A nanobody against a Cellvibrionales nucleotidyltransferase domain

The starting design is a nanobody (VHH) that sits across helices and a C-terminal loop of its target, a PII-uridylyltransferase/glutamine-synthetase adenylyltransferase domain-containing protein from Cellvibrionales. All structures here are computed, and each change in binding reflects how a structure prediction model rates the variant's interface, with nothing measured.

Target sequence, possibly one domain of the protein: MRARMRSELTAQKDNATRFDLKRDPGGIVDIEFVVQFLVLAHADEFPSLTKWSDVIRLLEALGQKLLISPADASALSEAYLAYRGAIHVLTLEGLGPRVSDAAYSSQREQVRRVAESLLPGL

Starting nanobody: QVQLQESGGGLVQAGGSLRLSCAASGYTSSIGLVGWYRQAPGKEREFVAAISRSGGTLYADSVKGRFTISRDNAKNTVYLQMNSLKPEDTAVYYCAAHLIRGPPKLYWGQGTQVTVSS

This is the structural model for those sequences.
Amino acid sequence: MRARMRSELTAQKDNATRFDLKRDPGGIVDIEFVVQFLVLAHADEFPSLTKWSDVIRLLEALGQKLLISPADASALSEAYLAYRGAIHVLTLEGLGPRVSDAAYSSQREQVRRVAESLLPGL
Amino acid sequence: QVQLQESGGGLVQAGGSLRLSCAASGYTSSIGLVGWYRQAPGKEREFVAAISRSGGTLYADSVKGRFTISRDNAKNTVYLQMNSLKPEDTAVYYCAAHLIRGPPKLYWGQGTQVTVSS
């Protein structure tokens, strides 16, 4: 795990195309906008959604209330945790939040698919 | 079925202002959120701003401070006030509704053209 993760993280110094874990399509910003959108849309019916600031807790609540499918809630939560973990390691190494363009392709596609349904072109 | 009709588009000089309207009819009590989206020629449609039934708002970074979304519940109409317009704001502007129940799906209007000349 650590050796594989380190190899993927250090590839960002290559002259190849990179994936920005925060800002590129399928990244953290997309997940956060999806959560903000759904909280905004449903807070009148479910006021408890406005009491949470934790993205993972919000995704869990949204899935439990069927405001997104439980499978999509799980996919976004898993991607978010993976991206945050990778950024934490990159930050400790003094690097920006970019990885190989091949990294996280499954997670990126799942996030992009959910985000496109609500926030196309984000 | 929700039906949305945009109006207020047109030609304006850079630095100018326009106000778009999105009038909703049919199943309007089921709308949780109305948003504005835009599509420039050759580009993907992108999110601009959204407003909930209670008046909470969300903006894309590119328009914060220049655009203001608002609503009139009695008229089932959502407005987008666009100030300090730039040529890069040129696009077809669409409103869309997200319904309170069901899958995360958007119901789209026809669109209105906004053209900002230099």
């Amino acid at each position: 795990m650590r050796a594989r993760m380190r190899s993927e993280l250090t590839a960002q110094k290559d002259n190849a195309t990179r994936f920005d874990l925060k800002r590129d399509p399928g990244g953290i910003v997309d997940i956060e906008f999806v959560v903000q959108f759904l909280v905004l849309a449903h807070a009148d019916e479910f006021p408890s959604l406005t009491k949470w600031s934790d993205v993972i807790r919000l995704l869990e609540a949204l899935g439990q209330k069927l405001l997104i499918s439980p499978a999509d809630a799980s996919a976004l939560s898993e991607a978010y945790l993976a991206y945050r973990g990778a950024i934490h390691v990159l930050t400790l190494e003094g690097l920006g939040p970019r990885v190989s363009d091949a990294a996280y392709s499954s997670q990126r596609e799942q996030v992009r698919r959910v985000a496109e349904s609500l926030l196309p072109g984000l | 079925q929700v039906q949305l009709q945009e109006s207020g588009g047109g030609l304006v000089q850079a630095g100018g202002s326009l106000r778009l309207s999105c009038a909703a009819s049919g199943y309007t009590s089921s709308i949780g959120l109305v948003g504005w989206y835009r599509q420039a020629p050759g580009k993907e449609r992108e999110f601009v701003a959204a407003i909930s039934r209670s008046g909470g708002t969300l903006y894309a970074d590119s328009v914060k401070g220049r655009f203001t979304i608002s609503r009139d519940n009695a008229k089932n109409t959502v407005y987008l006030q666009m100030n300090s317009l730039k040529p890069e704001d040129t696009a077809v502007y669409y409103c869309a509704a997200h319904l309170i129940r069901g899958p995360p799906k958007l119901y789209w209007g026809q669109g209105t053209q906004v053209t900002v000349s230099s």

Residues are numbered sequentially along each chain, without an antibody numbering scheme. The binder's Leu33 in CDR1, Ser52 and Leu58 in CDR2, and His98 in CDR3 gather around the target's helical stretch from Phe33 to His42. Binder Ser54 and Arg101 reach the target's acidic Asp44 and Glu45. The framework residues Tyr37, Glu46 and Phe47, together with Leu106 in CDR3, meet the target's tail from Leu118 to Gly121. This design is the current lead, and each candidate is made from the lead and compared with it.

The first candidate is Ser54→Asn + Arg101→Lys. In the lead, Ser54 hydrogen-bonds to the target's Asp44, and Arg101 forms a salt bridge with its Glu45. The modelled interface deteriorates sharply, leaving no dependable pose from which to read new contacts. Both mutations look conservative, but asparagine is bulkier than serine, and lysine lacks arginine's broad hydrogen-bonding group. Either could be responsible.

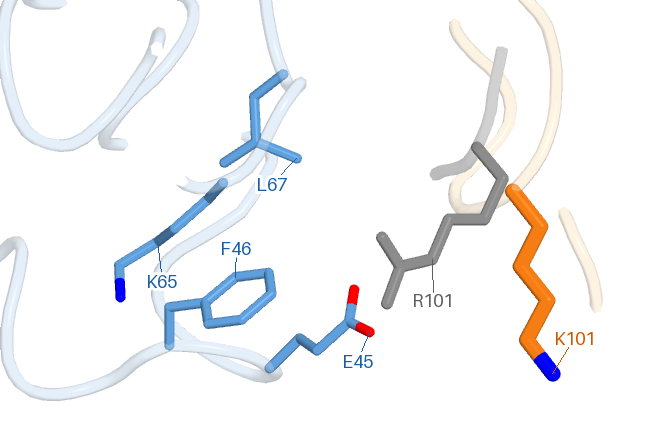
Arg101→Lys laid onto the lead's pose near target Glu45, Phe46, Lys65 and Leu67, with the old side chain gray, the new one orange and target residues blue. These views use one predicted model apiece and draw its polar contacts as dashes; the text follows the consensus of the predictions, so the two can differ.

Ser54→Arg replaces only the CDR2 serine that bonds to target Asp44. This is predicted to weaken binding greatly, and the model cannot place the nanobody with confidence. A positive charge beside an aspartate sounds attractive, but a long side chain may not fit where a short hydroxyl does.

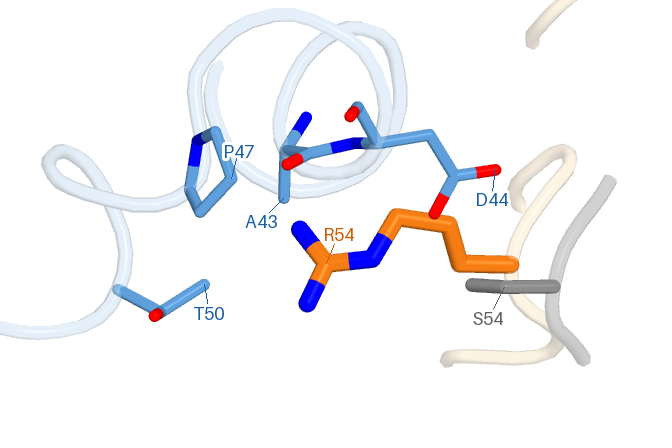
Ser54→Arg laid onto the lead's pose, with target Ala43, Asp44, Pro47 and Thr50.

Gly32→Lys + Ser54→Arg pairs that mutation with one in CDR1, where the glycine only grazes target Ala41. By the model, this candidate is far less likely to bind, and its position is uncertain. Arg54 is damaging by itself, so the pair shows only that Lys32 does not rescue it.

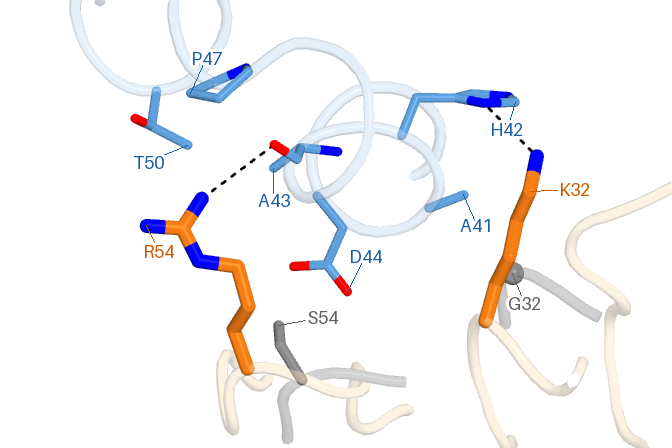
Gly32→Lys + Ser54→Arg, with target Ala41, His42, Ala43, Asp44, Pro47 and Thr50.

Gly32→Lys on its own puts a long, charged side chain at the site of that light contact with target Ala41. Predicted binding is much reduced, with no reliable pose. The glycine's faint contact does not explain so large a loss, though lysine may be hard to accommodate among this lead's loops.

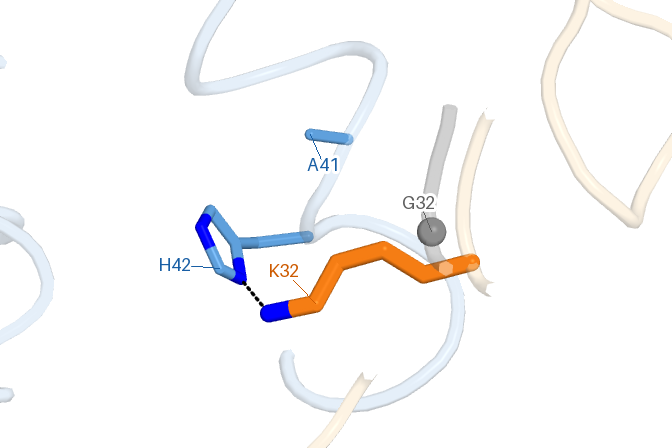
Gly32→Lys beside target Ala41 and His42.

Leu58→Asn changes a CDR2 residue that rests against the target's Phe33, Gln36 and Phe37. The mutation is predicted to be very harmful, and no convincing complex emerges. Asparagine is close to leucine in size but polar, so it is probably a poor cover for the phenylalanine rings.

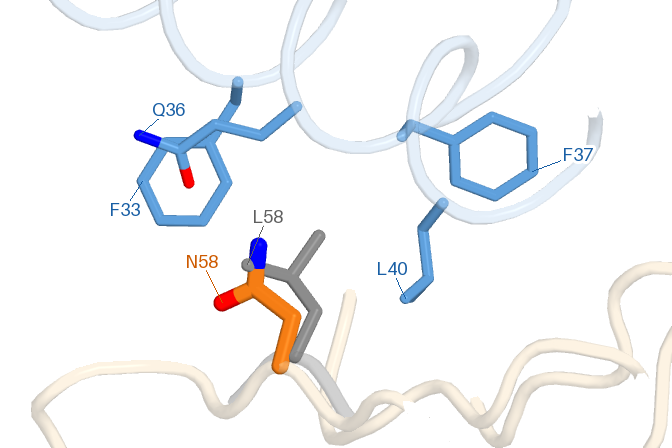
Leu58→Asn laid onto the lead's pose, with target Phe33, Gln36, Phe37 and Leu40.

Ser54→Asp puts a carboxylate in place of the hydroxyl that bonds to target Asp44. The modelled interface deteriorates badly and loses its defined pose. Repulsion between the aspartates is plausible, but arginine also fares poorly here. The broader inference is that this lead favors serine's small, neutral side chain over either charge.

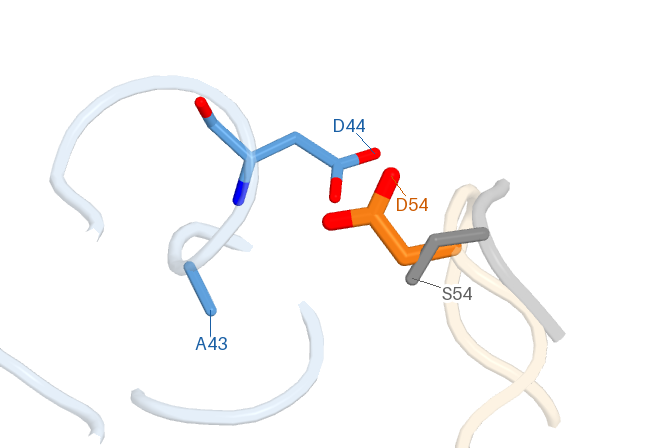
Ser54→Asp laid onto the lead's pose, near target Ala43 and Asp44.

Leu106→Ala shortens the CDR3 side chain that lies against target Leu118. The model finds this candidate much less likely to bind and gives it no firm placement. Alanine is still nonpolar, so the likely problem is reach: a methyl group cannot fill the space that leucine occupies beside the target's tail.

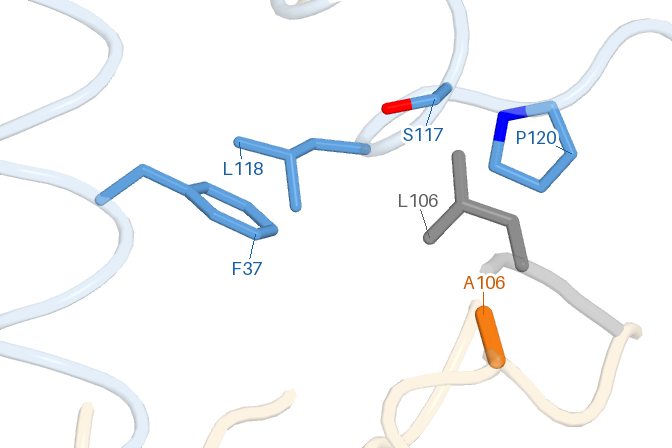
Leu106→Ala, with target Phe37, Ser117, Leu118 and Pro120.

Gly32→Asp + Leu33→Ala alters neighboring CDR1 positions. Gly32 brushes target Ala41, while Leu33 nestles among target Phe37, Leu40 and Ala41. Together they are predicted to weaken binding severely, and the pose becomes unreliable. Lost hydrophobic packing is a likely cause, and an added acid near an acidic part of the target could contribute, but the two effects cannot be separated.

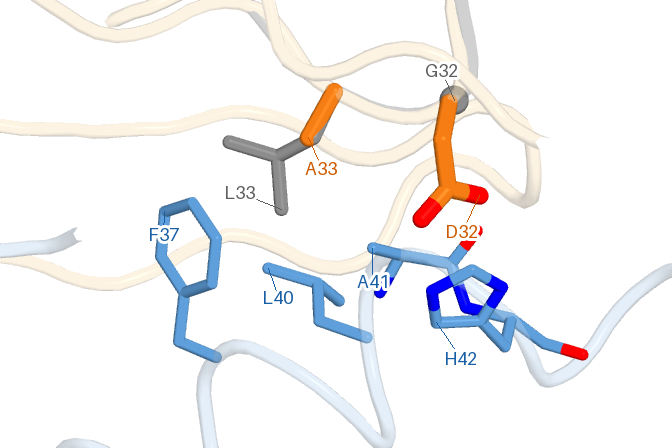
Gly32→Asp + Leu33→Ala laid onto the lead's pose, with target Phe37, Leu40, Ala41 and His42.

Arg101→Gly + Lys105→Arg falls within CDR3. Arg101 pairs with target Glu45, whereas Lys105 has no consistent partner on the target. Predicted binding is greatly reduced, and the model settles on no clear arrangement. Glycine cannot form the salt bridge and may loosen the loop. That makes position 101 the likelier cause, although neither mutation is tested alone.

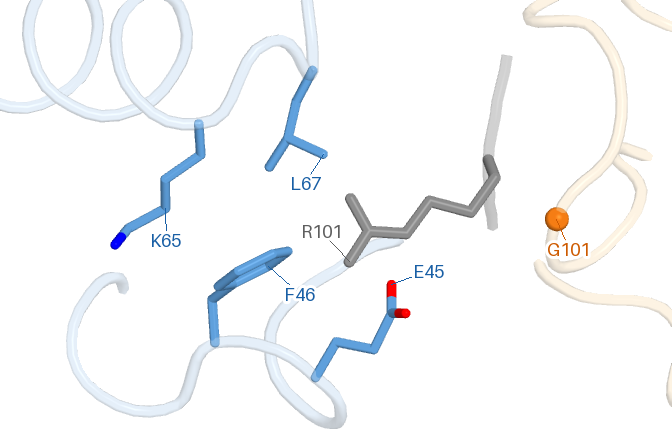
Arg101→Gly, with target Glu45, Phe46, Lys65 and Leu67.

Leu33→Phe + Leu106→Phe enlarges two hydrophobic side chains, one touching target Phe37, Leu40 and Ala41 and the other touching target Leu118. The pair is predicted to be strongly harmful, with no trustworthy pose. A rigid ring may crowd at least one of these sites, which suggests that shape matters as well as hydrophobicity.

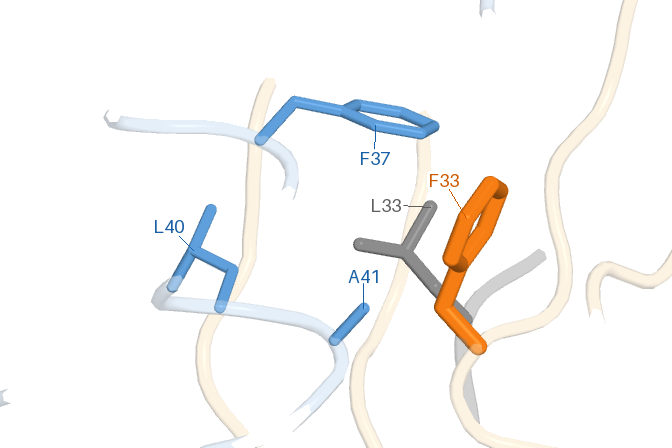
Leu33→Phe among target Phe37, Leu40 and Ala41.

His98→Tyr + Leu99→Gly changes adjacent CDR3 residues. His98 lies against target Phe37 and hydrogen-bonds to target His42, which Leu99 only skims. The modelled interface improves greatly, and this candidate becomes the current lead. Tyr98 packs against the target's Phe37, Ala41, His42 and Leu118, though the hydrogen bond is gone. Gly99 makes no stable contact, but binder Ile100 now rests on target Ala41 and His42. The larger ring probably helps by bridging the helix and the tail, while glycine may let the loop settle differently.

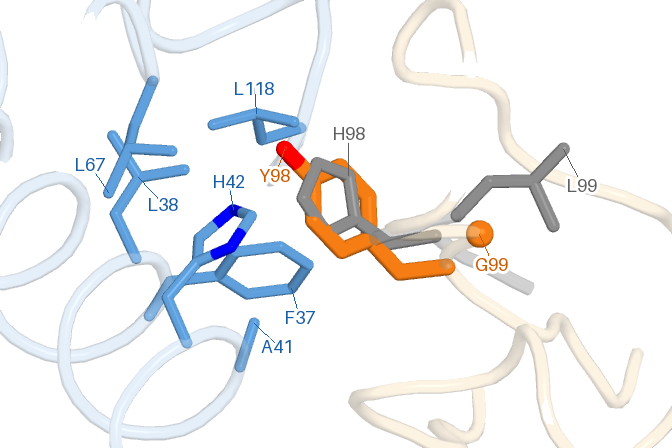
His98→Tyr + Leu99→Gly, with target Phe37, Leu38, Ala41, His42, Leu67 and Leu118.

Tyr98→His keeps Gly99 and restores the original residue where tyrosine spans target Phe37, Ala41, His42 and Leu118. This candidate is far less likely to bind, by the model, and has no well-defined pose. Gly99 alone therefore cannot deliver the gain, and tyrosine's greater reach appears necessary. Whether tyrosine also needs the glycine remains untested.

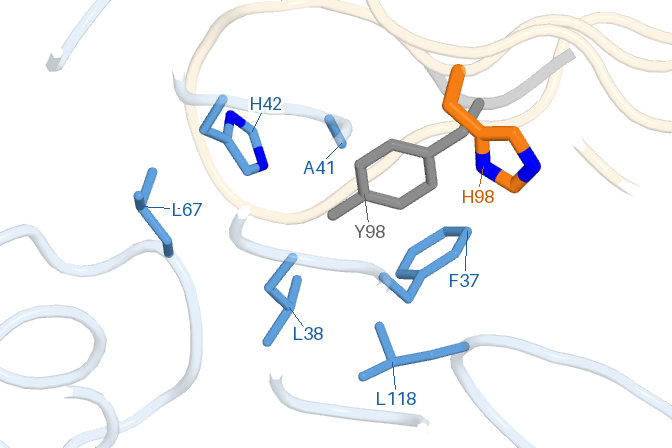
Tyr98→His, with target Phe37, Leu38, Ala41, His42, Leu67 and Leu118.

Leu33→Ser puts a small polar residue where leucine meets target Phe37, Leu40 and Ala41. The modelled interface deteriorates steeply, and the nanobody's placement becomes doubtful. This mutation isolates position 33, and serine probably leaves the nonpolar patch poorly covered. Together with the earlier candidates containing alanine or phenylalanine, it suggests that leucine is well sized for the site.

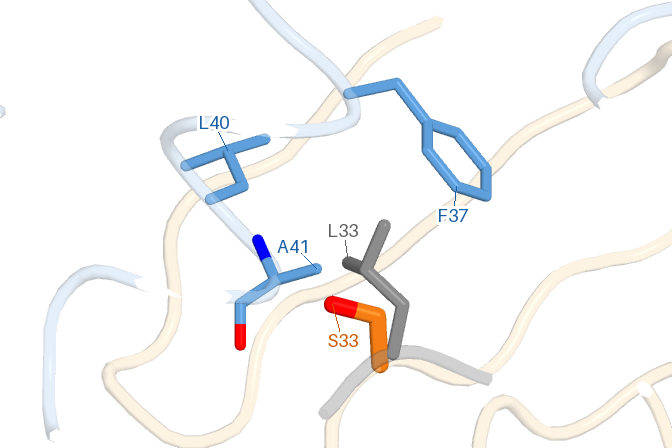
Leu33→Ser laid onto the lead's pose, with target Phe37, Leu40 and Ala41.

Gly32→Lys is now tried on the lead carrying Tyr98 and Gly99, where Gly32 lightly touches target Leu40 and Ala41. Predicted binding is improved, and the candidate takes over as the current lead. Lys32 lies along target Ala41 and His42 and forms a salt bridge with target Glu45. Binder Tyr98 gains a hydrogen bond to His42, while binder Ile100 loses its packing on Ala41 and His42. Lysine suits this spot because its hydrocarbon stem can cover the helix while its charged tip reaches the acid. Since the same mutation is predicted to be very harmful in the starting design, the altered CDR3 probably makes room for it or anchors the complex well enough to accept it.

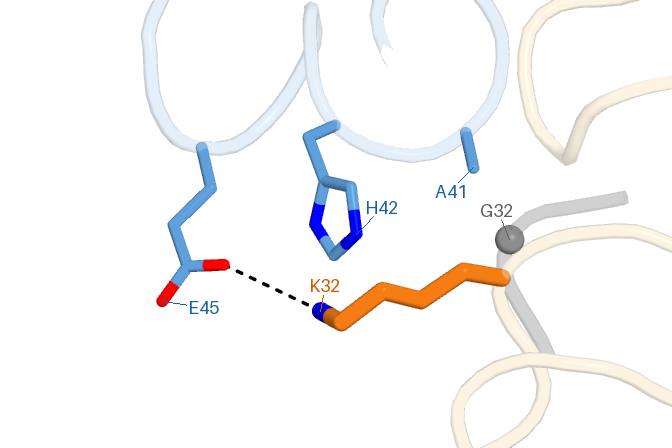
Gly32→Lys, with target Ala41, His42 and Glu45.

Ser52→Glu + Gly56→Ser changes two CDR2 residues facing target Leu40, which Ser52 packs against and Gly56 just reaches. The combination is predicted to weaken binding greatly, and no secure pose remains. Glutamate may bring too much bulk and charge against the leucine, or losing glycine may strain the CDR2 turn.

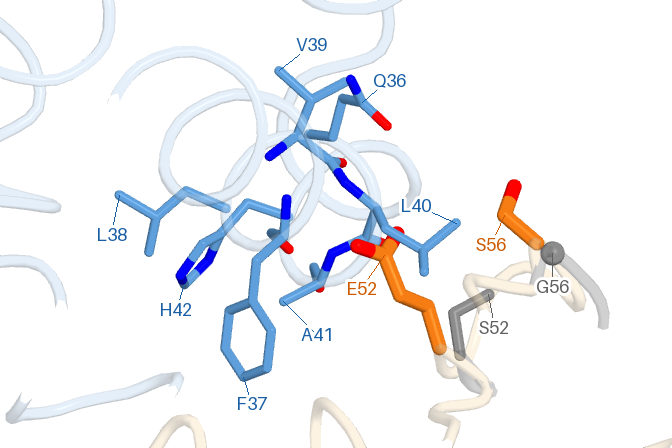
Ser52→Glu + Gly56→Ser laid onto the lead's pose, with the target stretch from Gln36 to His42.

Ala50→Arg + Ser52→Ile also involves target Leu40, which has marginal contact with Ala50 and closer contact with Ser52. Predicted binding is heavily reduced, and the model cannot position the binder reliably. Both candidates that enlarge position 52 fare badly, whether the new residue is charged or hydrophobic, which points to limited space. Each carries a second mutation, however, and Arg50 could cause crowding by itself.

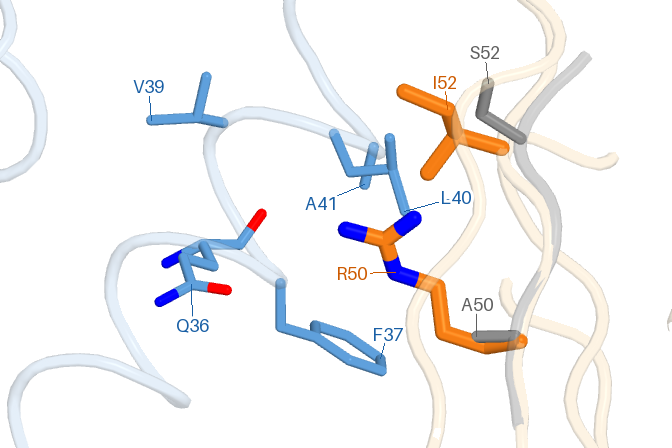
Ala50→Arg + Ser52→Ile laid onto the lead's pose, with target Gln36, Phe37, Val39, Leu40 and Ala41.

The best design overall carries Gly32→Lys + His98→Tyr + Leu99→Gly. Its modelled interface is confident, and it is predicted to be far more likely to bind than the starting design.

Final nanobody: QVQLQESGGGLVQAGGSLRLSCAASGYTSSIKLVGWYRQAPGKEREFVAAISRSGGTLYADSVKGRFTISRDNAKNTVYLQMNSLKPEDTAVYYCAAYGIRGPPKLYWGQGTQVTVSS

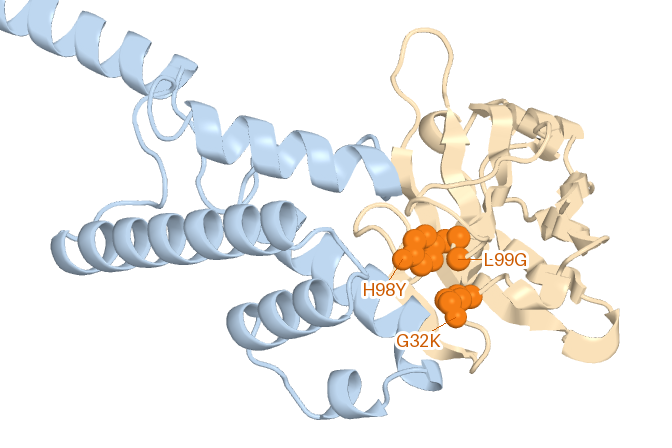
The whole final complex, with the target pale blue, the binder pale orange and the side chains that differ from the start shown as orange spheres.

For this target, the predictions favor a binder that covers the nonpolar helical face and holds the tail beside it. That means leucine at binder position 33 against target Phe37, Leu40 and Ala41, at 58 against Phe33, Gln36 and Phe37, and at 106 against Leu118. Tyrosine at 98 links the two regions, in the final model touching target Phe37, Leu38, Ala41, His42 and Leu118 and hydrogen-bonding to His42. Lysine at 32 adds a salt bridge to target Glu45, but is favored only with Tyr98 and Gly99 in place.

The framework contributes too, although no candidate tests it. Binder Tyr37 hydrogen-bonds to the backbone of target Leu118 and rests on Pro120. Binder Phe47 packs against target Leu119 and Leu122 and shares a backbone hydrogen bond with Pro120, while binder Glu46 meets target Gly121. Binder Glu44 lies near target Glu116, a possible source of repulsion.

Ser54 and Arg101 are reasonable to keep, given how replacements fare in the starting design, though their original bonds are not among the final model's contacts. The predictions argue against small or polar replacements for the interface leucines and against histidine at 98. More tentatively, they disfavor phenylalanine at both 33 and 106 and added bulk at the small CDR2 positions facing target Leu40.